Substitutions in a minibinder for a crystallin-like protein

The starting design is a 63-residue minibinder with three helices, modelled against a beta/gamma crystallin 'Greek key' domain-containing protein from Sphingomonadales. The target sequence may represent just one domain of that protein.

Target: MSGDGQGKDSPEHGTQPSSLEQAAIDAGVIPDVRNMNLSGAFERRSDLGEDRFCAVGNDEHGYQVGLLAVFGPDSKCEAMGSAERVGENVRITLDGKEKCTIVASFDGVELQFPGDLPQSCKSYCTARASLDGVSFYLVGEGDAVARSTRGREIENLCPGG

Starting design: QLEMLREFDARVPDPYDAETLKQLLLEALRGARSRRERRRIYRDARRLVRRAARYNELQRRAQ

Structure prediction before any mutation:
Amino acid sequence: MSGDGQGKDSPEHGTQPSSLEQAAIDAGVIPDVRNMNLSGAFERRSDLGEDRFCAVGNDEHGYQVGLLAVFGPDSKCEAMGSAERVGENVRITLDGKEKCTIVASFDGVELQFPGDLPQSCKSYCTARASLDGVSFYLVGEGDAVARSTRGREIENLCPGG
Amino acid sequence: QLEMLREFDARVPDPYDAETLKQLLLEALRGARSRRERRRIYRDARRLVRRAARYNELQRRAQ
């Protein structure tokens, strides 16, 4: 019967780290994501430009978020929205005519979008740009740095909390 | 096992962090009691390598 591993001996709820993950947290090699606030500024640099994501708020009341992903001079995705934390996941809903809901993962330093986003999410992008599989890396914590994040057509990606 | 240890060195810039993760992986595998548990440990280790690499980068930027 070994290795049957039904890993649901109790109503496990959201995220609980594995013993290996907990040991890595205890050793200081990775941060404890459960104790980290999403609020902050995120980026990803490429030859094509700088992608940006920002979040203002907290886990209890939710987040106001904004993003800019750059794929070329006339090719980008840009939007504002809201988000809530669900365990290791972040549910993002973009503001606009088309509802775009993204369930991203957040491991304390990287915010990763899935590769198979709803078709409605393309409405926030120009040309052939897509939010599929886009990721952002935390570069500054807190609402203040998040509020300084600027987009291209949207002057302030995270104006409020 | 050996491929995973090589990945730690390749992906995690801080040699102390890389060595720590390798030691944690080996200890976890020593305690594993089934093939399913070993597969889970390897999956968790891949996630940890990615996270540690990003955390090293965040710390460098904070300099």
């Amino acid at each position: 019967m070994s290795g049957d591993g039904q890993g649901k001996d109790s109503p496990e709820h959201g995220t609980q780290p594995s013993s290996l993950e907990q040991a890595a947290i205890d050793a200081g090699v990775i941060p404890d994501v459960r104790n980290m606030n999403l609020s902050g500024a995120f980026e990803r640099r490429s030859d094509l430009g700088e992608d940006r994501f920002c979040a203002v708020g907290n886990d209890e009341h939710g987040y106001q978020v904004g993003l800019l992903a750059v794929f070329g001079p006339d090719s980008k995705c840009e939007a504002m929205g809201s988000a809530e934390r669900v365990g290791e996941n972040v549910r993002i809903t973009l503001d606009g005519k088309e509802k775009c809901t993204i369930v991203a993962s957040f491991d304390g330093v990287e915010l990763q979008f899935p590769g198979d986003l709803p078709q409605s999410c393309k409405s926030y992008c120009t040309a052939r740009a897509s939010l599929d599989g886009v990721s952002f890396y935390l570069v500054g914590e807190g609402d203040a740095v998040a509020r300084s994040t600027r987009g291209r057509e949207i002057e302030n990606l995270c104006p409020g909390g | 096992q050996l491929e995973m240890l090589r990945e730690f060195d390749a992906r995690v810039p801080d040699p102390y962090d890389a060595e720590t993760l390798k030691q944690l992986l080996l200890e976890a595998l020593r305690g594993a009691r089934s093939r399913r548990e070993r597969r889970r440990i390897y999956r968790d280790a891949r996630r940890l390598v990615r996270r540690a690499a990003r955390y090293n980068e965040l710390q460098r930027r904070a300099q």

All structures and binding effects here are computed rather than measured, so they may be mistaken.

The binder sits on its second and third helices. From helix 2, Asp17, Thr20 and Leu21 gather around the target's Val29, while Leu24 lies against the target's Ala23 and Ala24. Helix 3 runs from the target's Leu20 and Glu21, past the loop residues Ile30, Pro31, Asp107 and Val109, to a strand bearing Tyr137, Leu138 and Val139. Each candidate is made from the best design so far, called the reference, and is compared with it.

1. What follows from combining D9S and R54I? The binder's Asp9, in helix 1, has no lasting contact with the target, while Arg54, in helix 3, rests against the target's Val109 and Tyr137. Predicted binding is improved, and this candidate becomes the reference. Ser9 also stays clear of the target. Ile54 keeps the contact with Val109 but not with Tyr137, and the binder's Leu48 loses touch with the target's Ala24. A compact hydrophobic side chain may suit the surface at Val109 better than a long charged one, although the contacts show no obvious gain and neither substitution is tested alone.

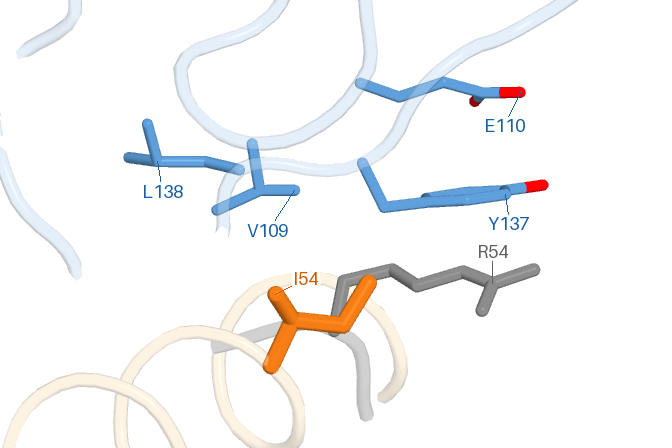
R54I beside the target's Val109, Glu110, Tyr137 and Leu138, with the old side chain in gray, the new one in orange and target residues in blue. Each close-up shows one of several predicted models, with close polar atoms joined by dashes; the text counts only contacts that most of the models share.

2. How does the design respond to R51P? Arg51, in binder helix 3, forms a salt bridge with the target's Glu21, lies against Ile30, Asp107 and Val109, and donates a hydrogen bond to the backbone of Asp107. The substitution is predicted to impair binding severely. The candidate cannot be placed reliably on the target, so its contacts are unknown. Proline offers neither a positive charge nor a hydrogen-bond donor, and it probably also distorts the helix that carries much of the interface.

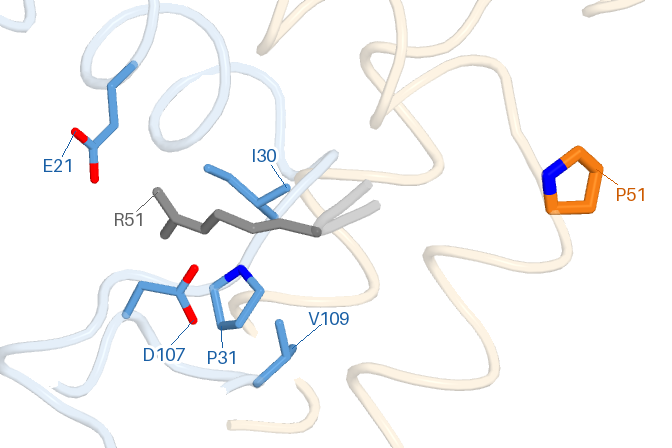
R51P, superposed on the reference pose, with the target's Glu21, Ile30, Pro31, Asp107 and Val109.

3. What is the effect of Q59V together with R61H? Both lie near the end of binder helix 3, where Gln59 grazes the target's Glu141 and Arg61 grazes Val139. Predicted binding is greatly reduced, and no dependable binding arrangement emerges. Such light contacts do not explain so large a loss. Valine's branched side chain is less favorable in a helix than glutamine, and histidine lacks arginine's reach and usually its charge, but either substitution could be responsible.

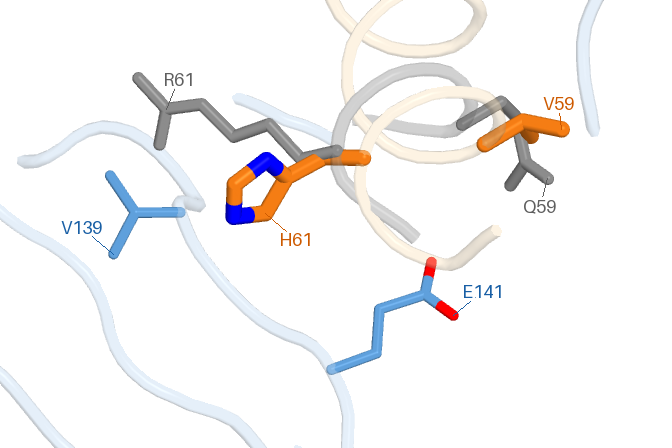
Q59V and R61H near the target's Val139 and Glu141.

4. How does a candidate with A32T and R50N fare? The binder's Ala32 sits in the loop between helices 2 and 3 without persistent target contact, and Arg50, in helix 3, makes a salt bridge with the target's Glu110. The pair is predicted to be strongly deleterious, leaving the binder's position uncertain. Asparagine is short and neutral, so it could not maintain that salt bridge. This is a plausible cause, though threonine might also disturb the loop.

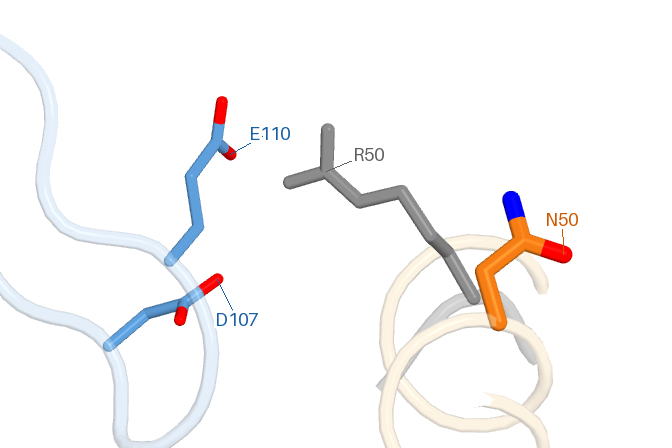
R50N, superposed on the reference pose, with the target's Asp107 and Glu110.

5. What happens when I54F and R61W put aromatic rings on helix 3? The binder's Ile54 rests on the target's Val109, and Arg61 only brushes Val139. Predicted binding is sharply reduced, with no trustworthy model of the complex. Position 54 has accommodated both flexible arginine and compact isoleucine, so a rigid ring may be the wrong shape there. The bulky tryptophan at position 61 could equally be at fault.

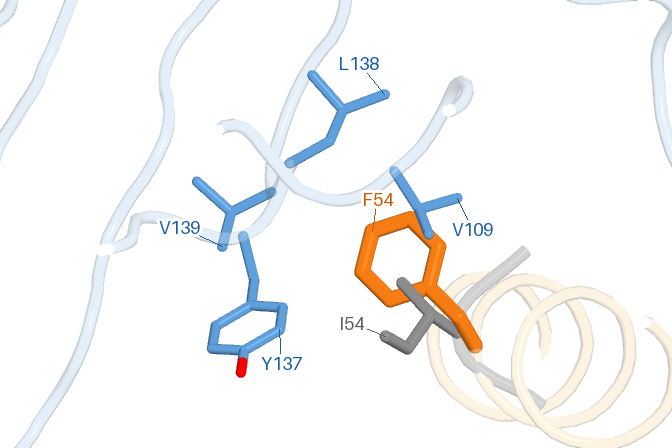
I54F, superposed on the reference pose, with the target's Val109, Tyr137, Leu138 and Val139.

6. What does D44W do? Asp44, in binder helix 3, makes only glancing contact with the target's Leu20. The substitution is predicted to impair binding greatly, and the candidate has no well-defined placement. Tryptophan might seem a natural partner for leucine, but there may be too little room for it. Removing aspartate could also cost the arginine-rich helix some stabilizing charge pairing. The light original contact cannot settle the matter.

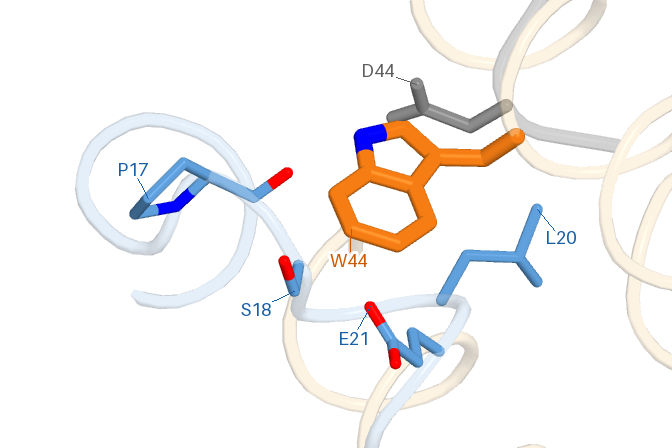
D44W, superposed on the reference pose, with the target's Pro17, Ser18, Leu20 and Glu21.

7. What comes of A28P? Ala28 belongs to binder helix 2 and just reaches the target's Leu20. Proline here is predicted to be highly deleterious, and the modelled binding arrangement becomes unreliable. The likely reason lies in the binder's own backbone. Alanine favors a helix, whereas proline lacks the amide hydrogen that helical hydrogen bonding needs, and a kink could displace the residues facing the target.

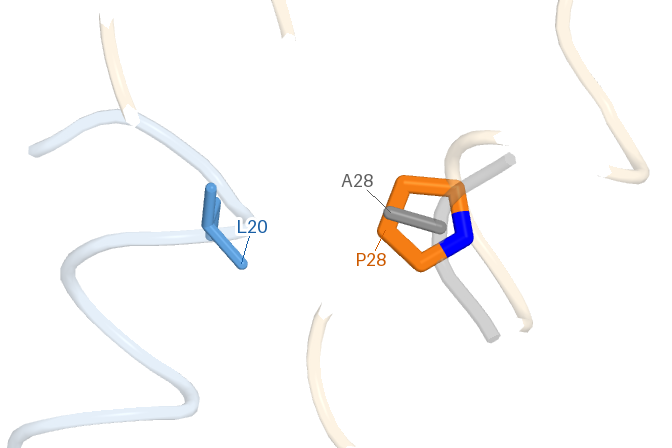
A28P next to the target's Leu20.

8. How do A32S and R51L affect the design? The binder's loop residue Ala32 has no regular target partner, while Arg51 pairs with the target's Glu21, bonds to the Asp107 backbone and lies against Ile30, Asp107 and Val109. Predicted binding is reduced by a wide margin, and the complex cannot be modelled with confidence. Unlike proline, leucine is comfortable in a helix, so the result suggests that position 51 needs arginine's polar interactions as well as an intact backbone. A contribution from Ser32 cannot be excluded.

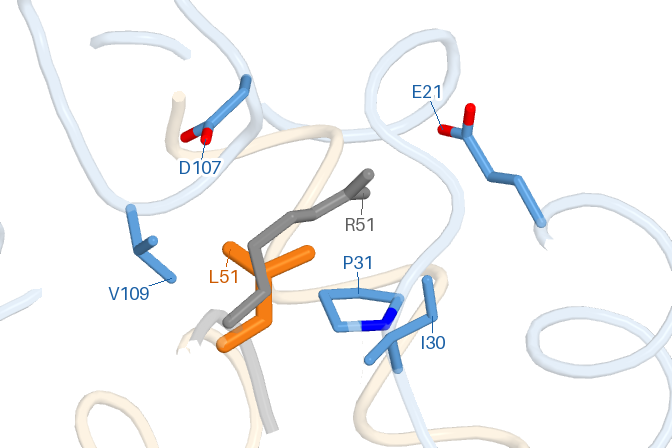
R51L, superposed on the reference pose, with the target's Glu21, Ile30, Pro31, Asp107 and Val109.

9. What results from Y55I with L58Y? On binder helix 3, Tyr55 lies against the target's Pro31, and Leu58 against Leu138 and Val139. Together the substitutions are predicted to impair binding heavily, with no credible placement for the candidate. Aromatic rings often stack well on proline, an interaction that isoleucine cannot reproduce. Tyrosine at position 58 also brings a hydroxyl that might be hard to accommodate. The two effects cannot be separated here.

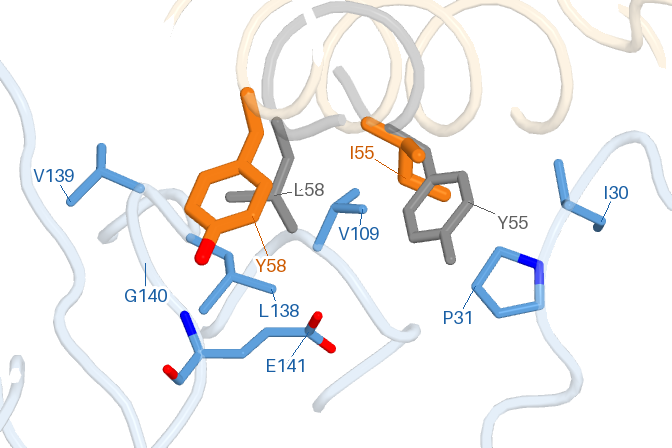
Y55I and L58Y, superposed on the reference pose, with the target's Ile30, Pro31, Val109 and Leu138 through Glu141.

10. What does L58F do on its own? The binder's Leu58 meets the target's strand at Leu138 and Val139. The substitution is predicted to be beneficial, and the reference now carries it along with D9S and R54I. Phe58 keeps both partners and extends to Gly140 and Glu141. Elsewhere, the binder's Arg51 gains a hydrogen bond to the backbone of the target's Pro31, Ile54 reaches Glu110, and Tyr55 reaches Val109. The flat ring probably covers the strand more fully and helps seat helix 3. Since a ring fits here, the loss in candidate 9 more likely comes from the added hydroxyl or from replacing Tyr55.

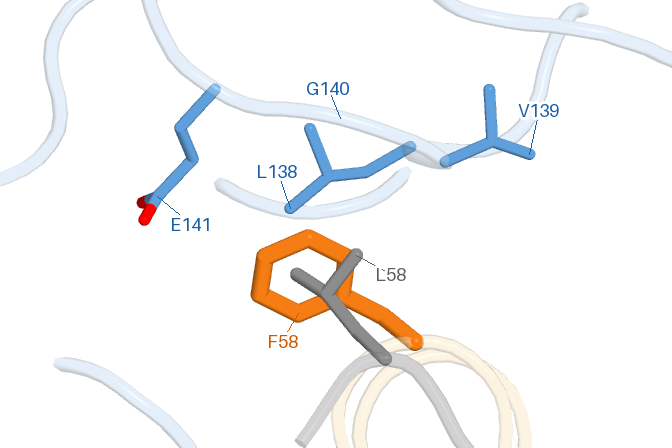
L58F with the target's Leu138, Val139, Gly140 and Glu141.

11. What is the consequence of Q23R? Gln23 is in binder helix 2 and has no sustained contact with the target. Predicted binding is reduced, so the reference stays as it is. Arg23 makes no sustained contact either, and the interface offers no direct explanation. Another positive charge on an already arginine-rich binder may have an indirect cost, but that is conjecture.

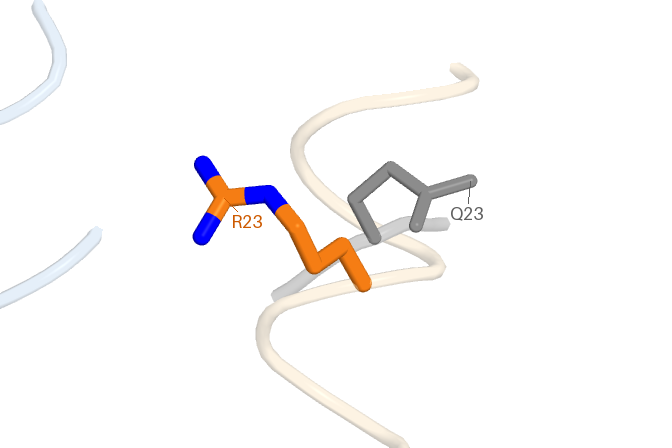
Q23R, with no target residue near enough to be drawn.

12. How does the combination of I41R and R50W perform? In binder helix 3, Ile41 lightly touches the target's Leu20, while Arg50 now has a hydrogen bond to Tyr137 as well as its salt bridge with Glu110. The pair is predicted to be severely deleterious, and where the candidate would sit is unclear. As in candidate 4, the loss accompanies removal of the positive charge facing Glu110, which suggests that the charge matters. Neither candidate isolates it, however, and arginine at position 41 could disrupt the binder's own hydrophobic packing.

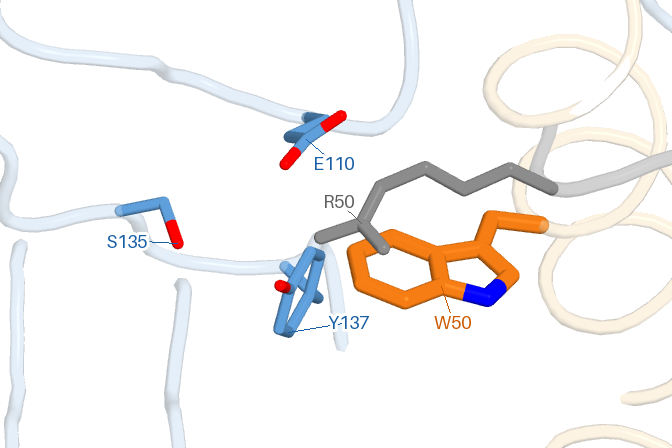
R50W with the target's Glu110, Ser135 and Tyr137.

13. What happens with F8I and Y16E? Phe8, in binder helix 1, and Tyr16, at the start of helix 2, both lack stable contact with the target. The pair is predicted to improve binding, and both substitutions join the reference. Neither Ile8 nor Glu16 engages the target, so the contacts do not account for the gain. Isoleucine might fit better within the binder, or glutamate might stabilize the helix's amino end, where negative charge is generally favorable. Neither can be credited individually.

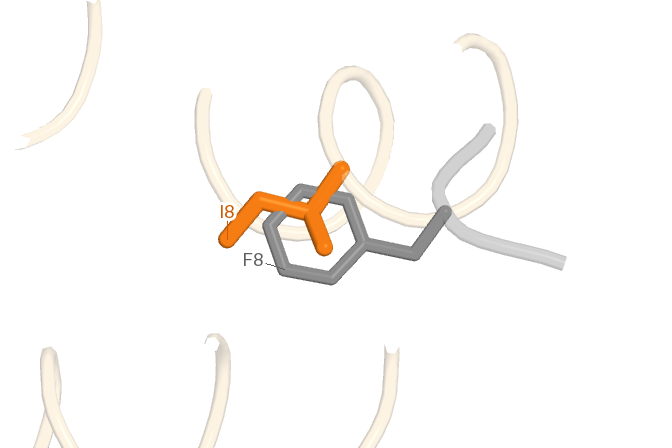
F8I, with no target residue close enough to appear.

14. Where does V49Q lead? Val49 lies in binder helix 3 but has no consistent target partner. Predicted binding is essentially unchanged, and the reference is kept. Gln49 likewise stays off the target, while the binder's Leu21 loses its contact with the target's Val29. Position 49 appears to tolerate a polar side chain, probably because it contributes little to the interface.

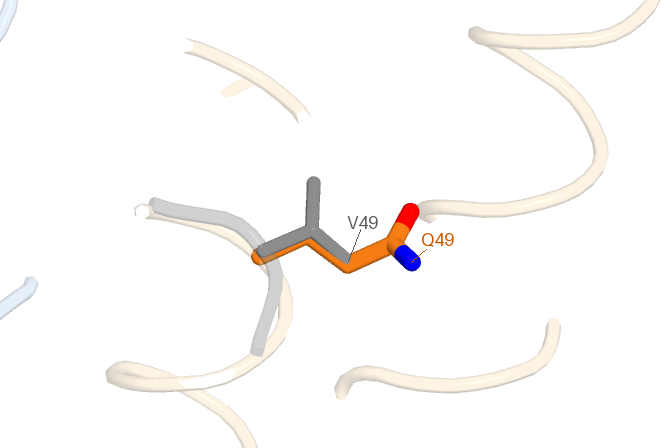
V49Q, with no target residue within drawing range.

15. What is the outcome of A45G? Ala45, in binder helix 3, skims the target's Leu20. The substitution is predicted to be about neutral and is not carried forward. Gly45 still skims Leu20, and the binder's Asp17 drops its contact with the target's Val29. Glycine usually weakens a helix, but any such cost does not show here, and the alanine methyl group seems to add little.

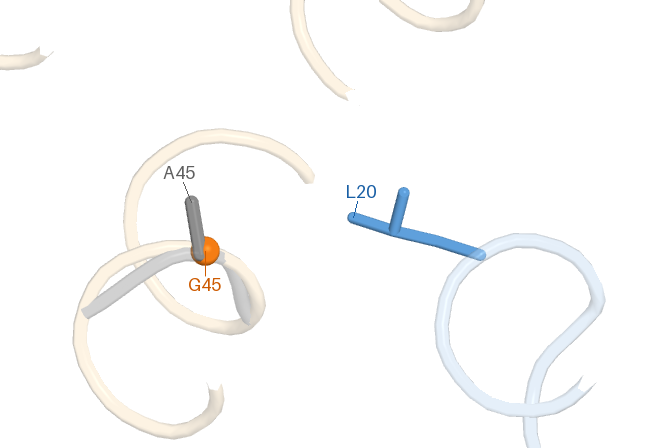
A45G beside the target's Leu20.

16. How do L24M and R51K compare with the reference? The binder's Leu24 lies on the target's Ala23 and Ala24. Arg51 by now forms salt bridges with the target's Glu21 and Asp107, hydrogen bonds to the backbones of Pro31 and Asp107, and close contacts with Ile30, Asp107 and Val109. Predicted binding is reduced, though less than with the other replacements of Arg51, and the reference stands. Met24 keeps both alanines and adds the target's Leu20, while the binder's Leu48 gains Ile30. Lys51 retains the close contacts and the Glu21 salt bridge, but loses the Asp107 salt bridge and the backbone hydrogen bonds. Lysine's amino group probably cannot span as many partners as arginine's broad guanidinium group, although Met24 may share the blame.

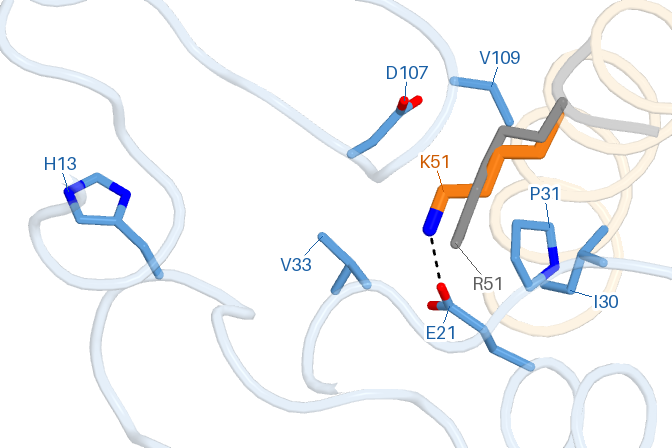
R51K with the target's His13, Glu21, Ile30, Pro31, Val33, Asp107 and Val109.

The best design overall is candidate 13, which carries F8I, D9S, Y16E, R54I and L58F. Its predicted binding is far better than that of the starting design, and its interface is modelled with confidence.

Final design: QLEMLREISARVPDPEDAETLKQLLLEALRGARSRRERRRIYRDARRLVRRAAIYNEFQRRAQ

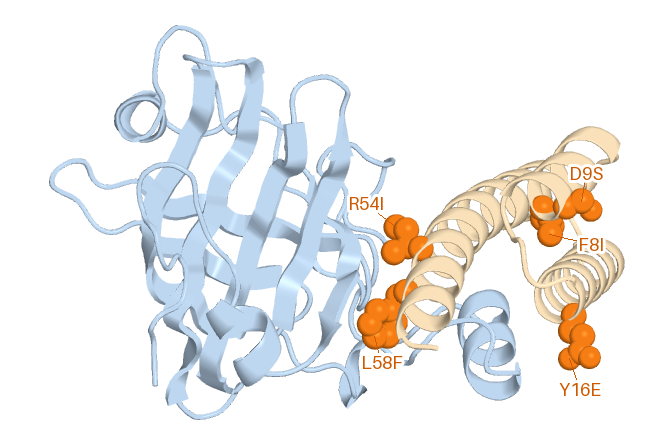
The whole final complex, with the target in pale blue, the binder in pale orange and side chains that differ from the start as orange spheres.

For this target, the predictions favor an intact helix 3 that combines specific charged contacts with nonpolar packing. They favor arginine at binder position 51, where it links the target's Glu21 and Asp107 and the backbones of Pro31 and Asp107. With less direct evidence, they also favor arginine at position 50, facing Glu110 and Tyr137. Further along, the preferred set is isoleucine at 54, which in the final model meets Val109, Glu110 and Tyr137, tyrosine at 55 over Pro31 and Val109, and phenylalanine at 58 along Leu138 through Glu141. Of these, only Phe58 has its predicted benefit shown in isolation.

The rest of the modelled interface comes from the binder's Leu48 against the target's Leu20 and Glu21, Leu24 against Ala23 and Ala24, and Asp17, Thr20 and Leu21 around Val29. The binder's Arg61 ends up near the like-charged Arg45 of the target, yet both candidates that replace it, each with a second substitution, fare much worse. The predictions argue against proline within the contacting helices, tryptophan at position 44, arginine at 23, and giving up the arginines at 50 and 51. Positions 45 and 49 accept glycine and glutamine, respectively, with no clear predicted gain or loss.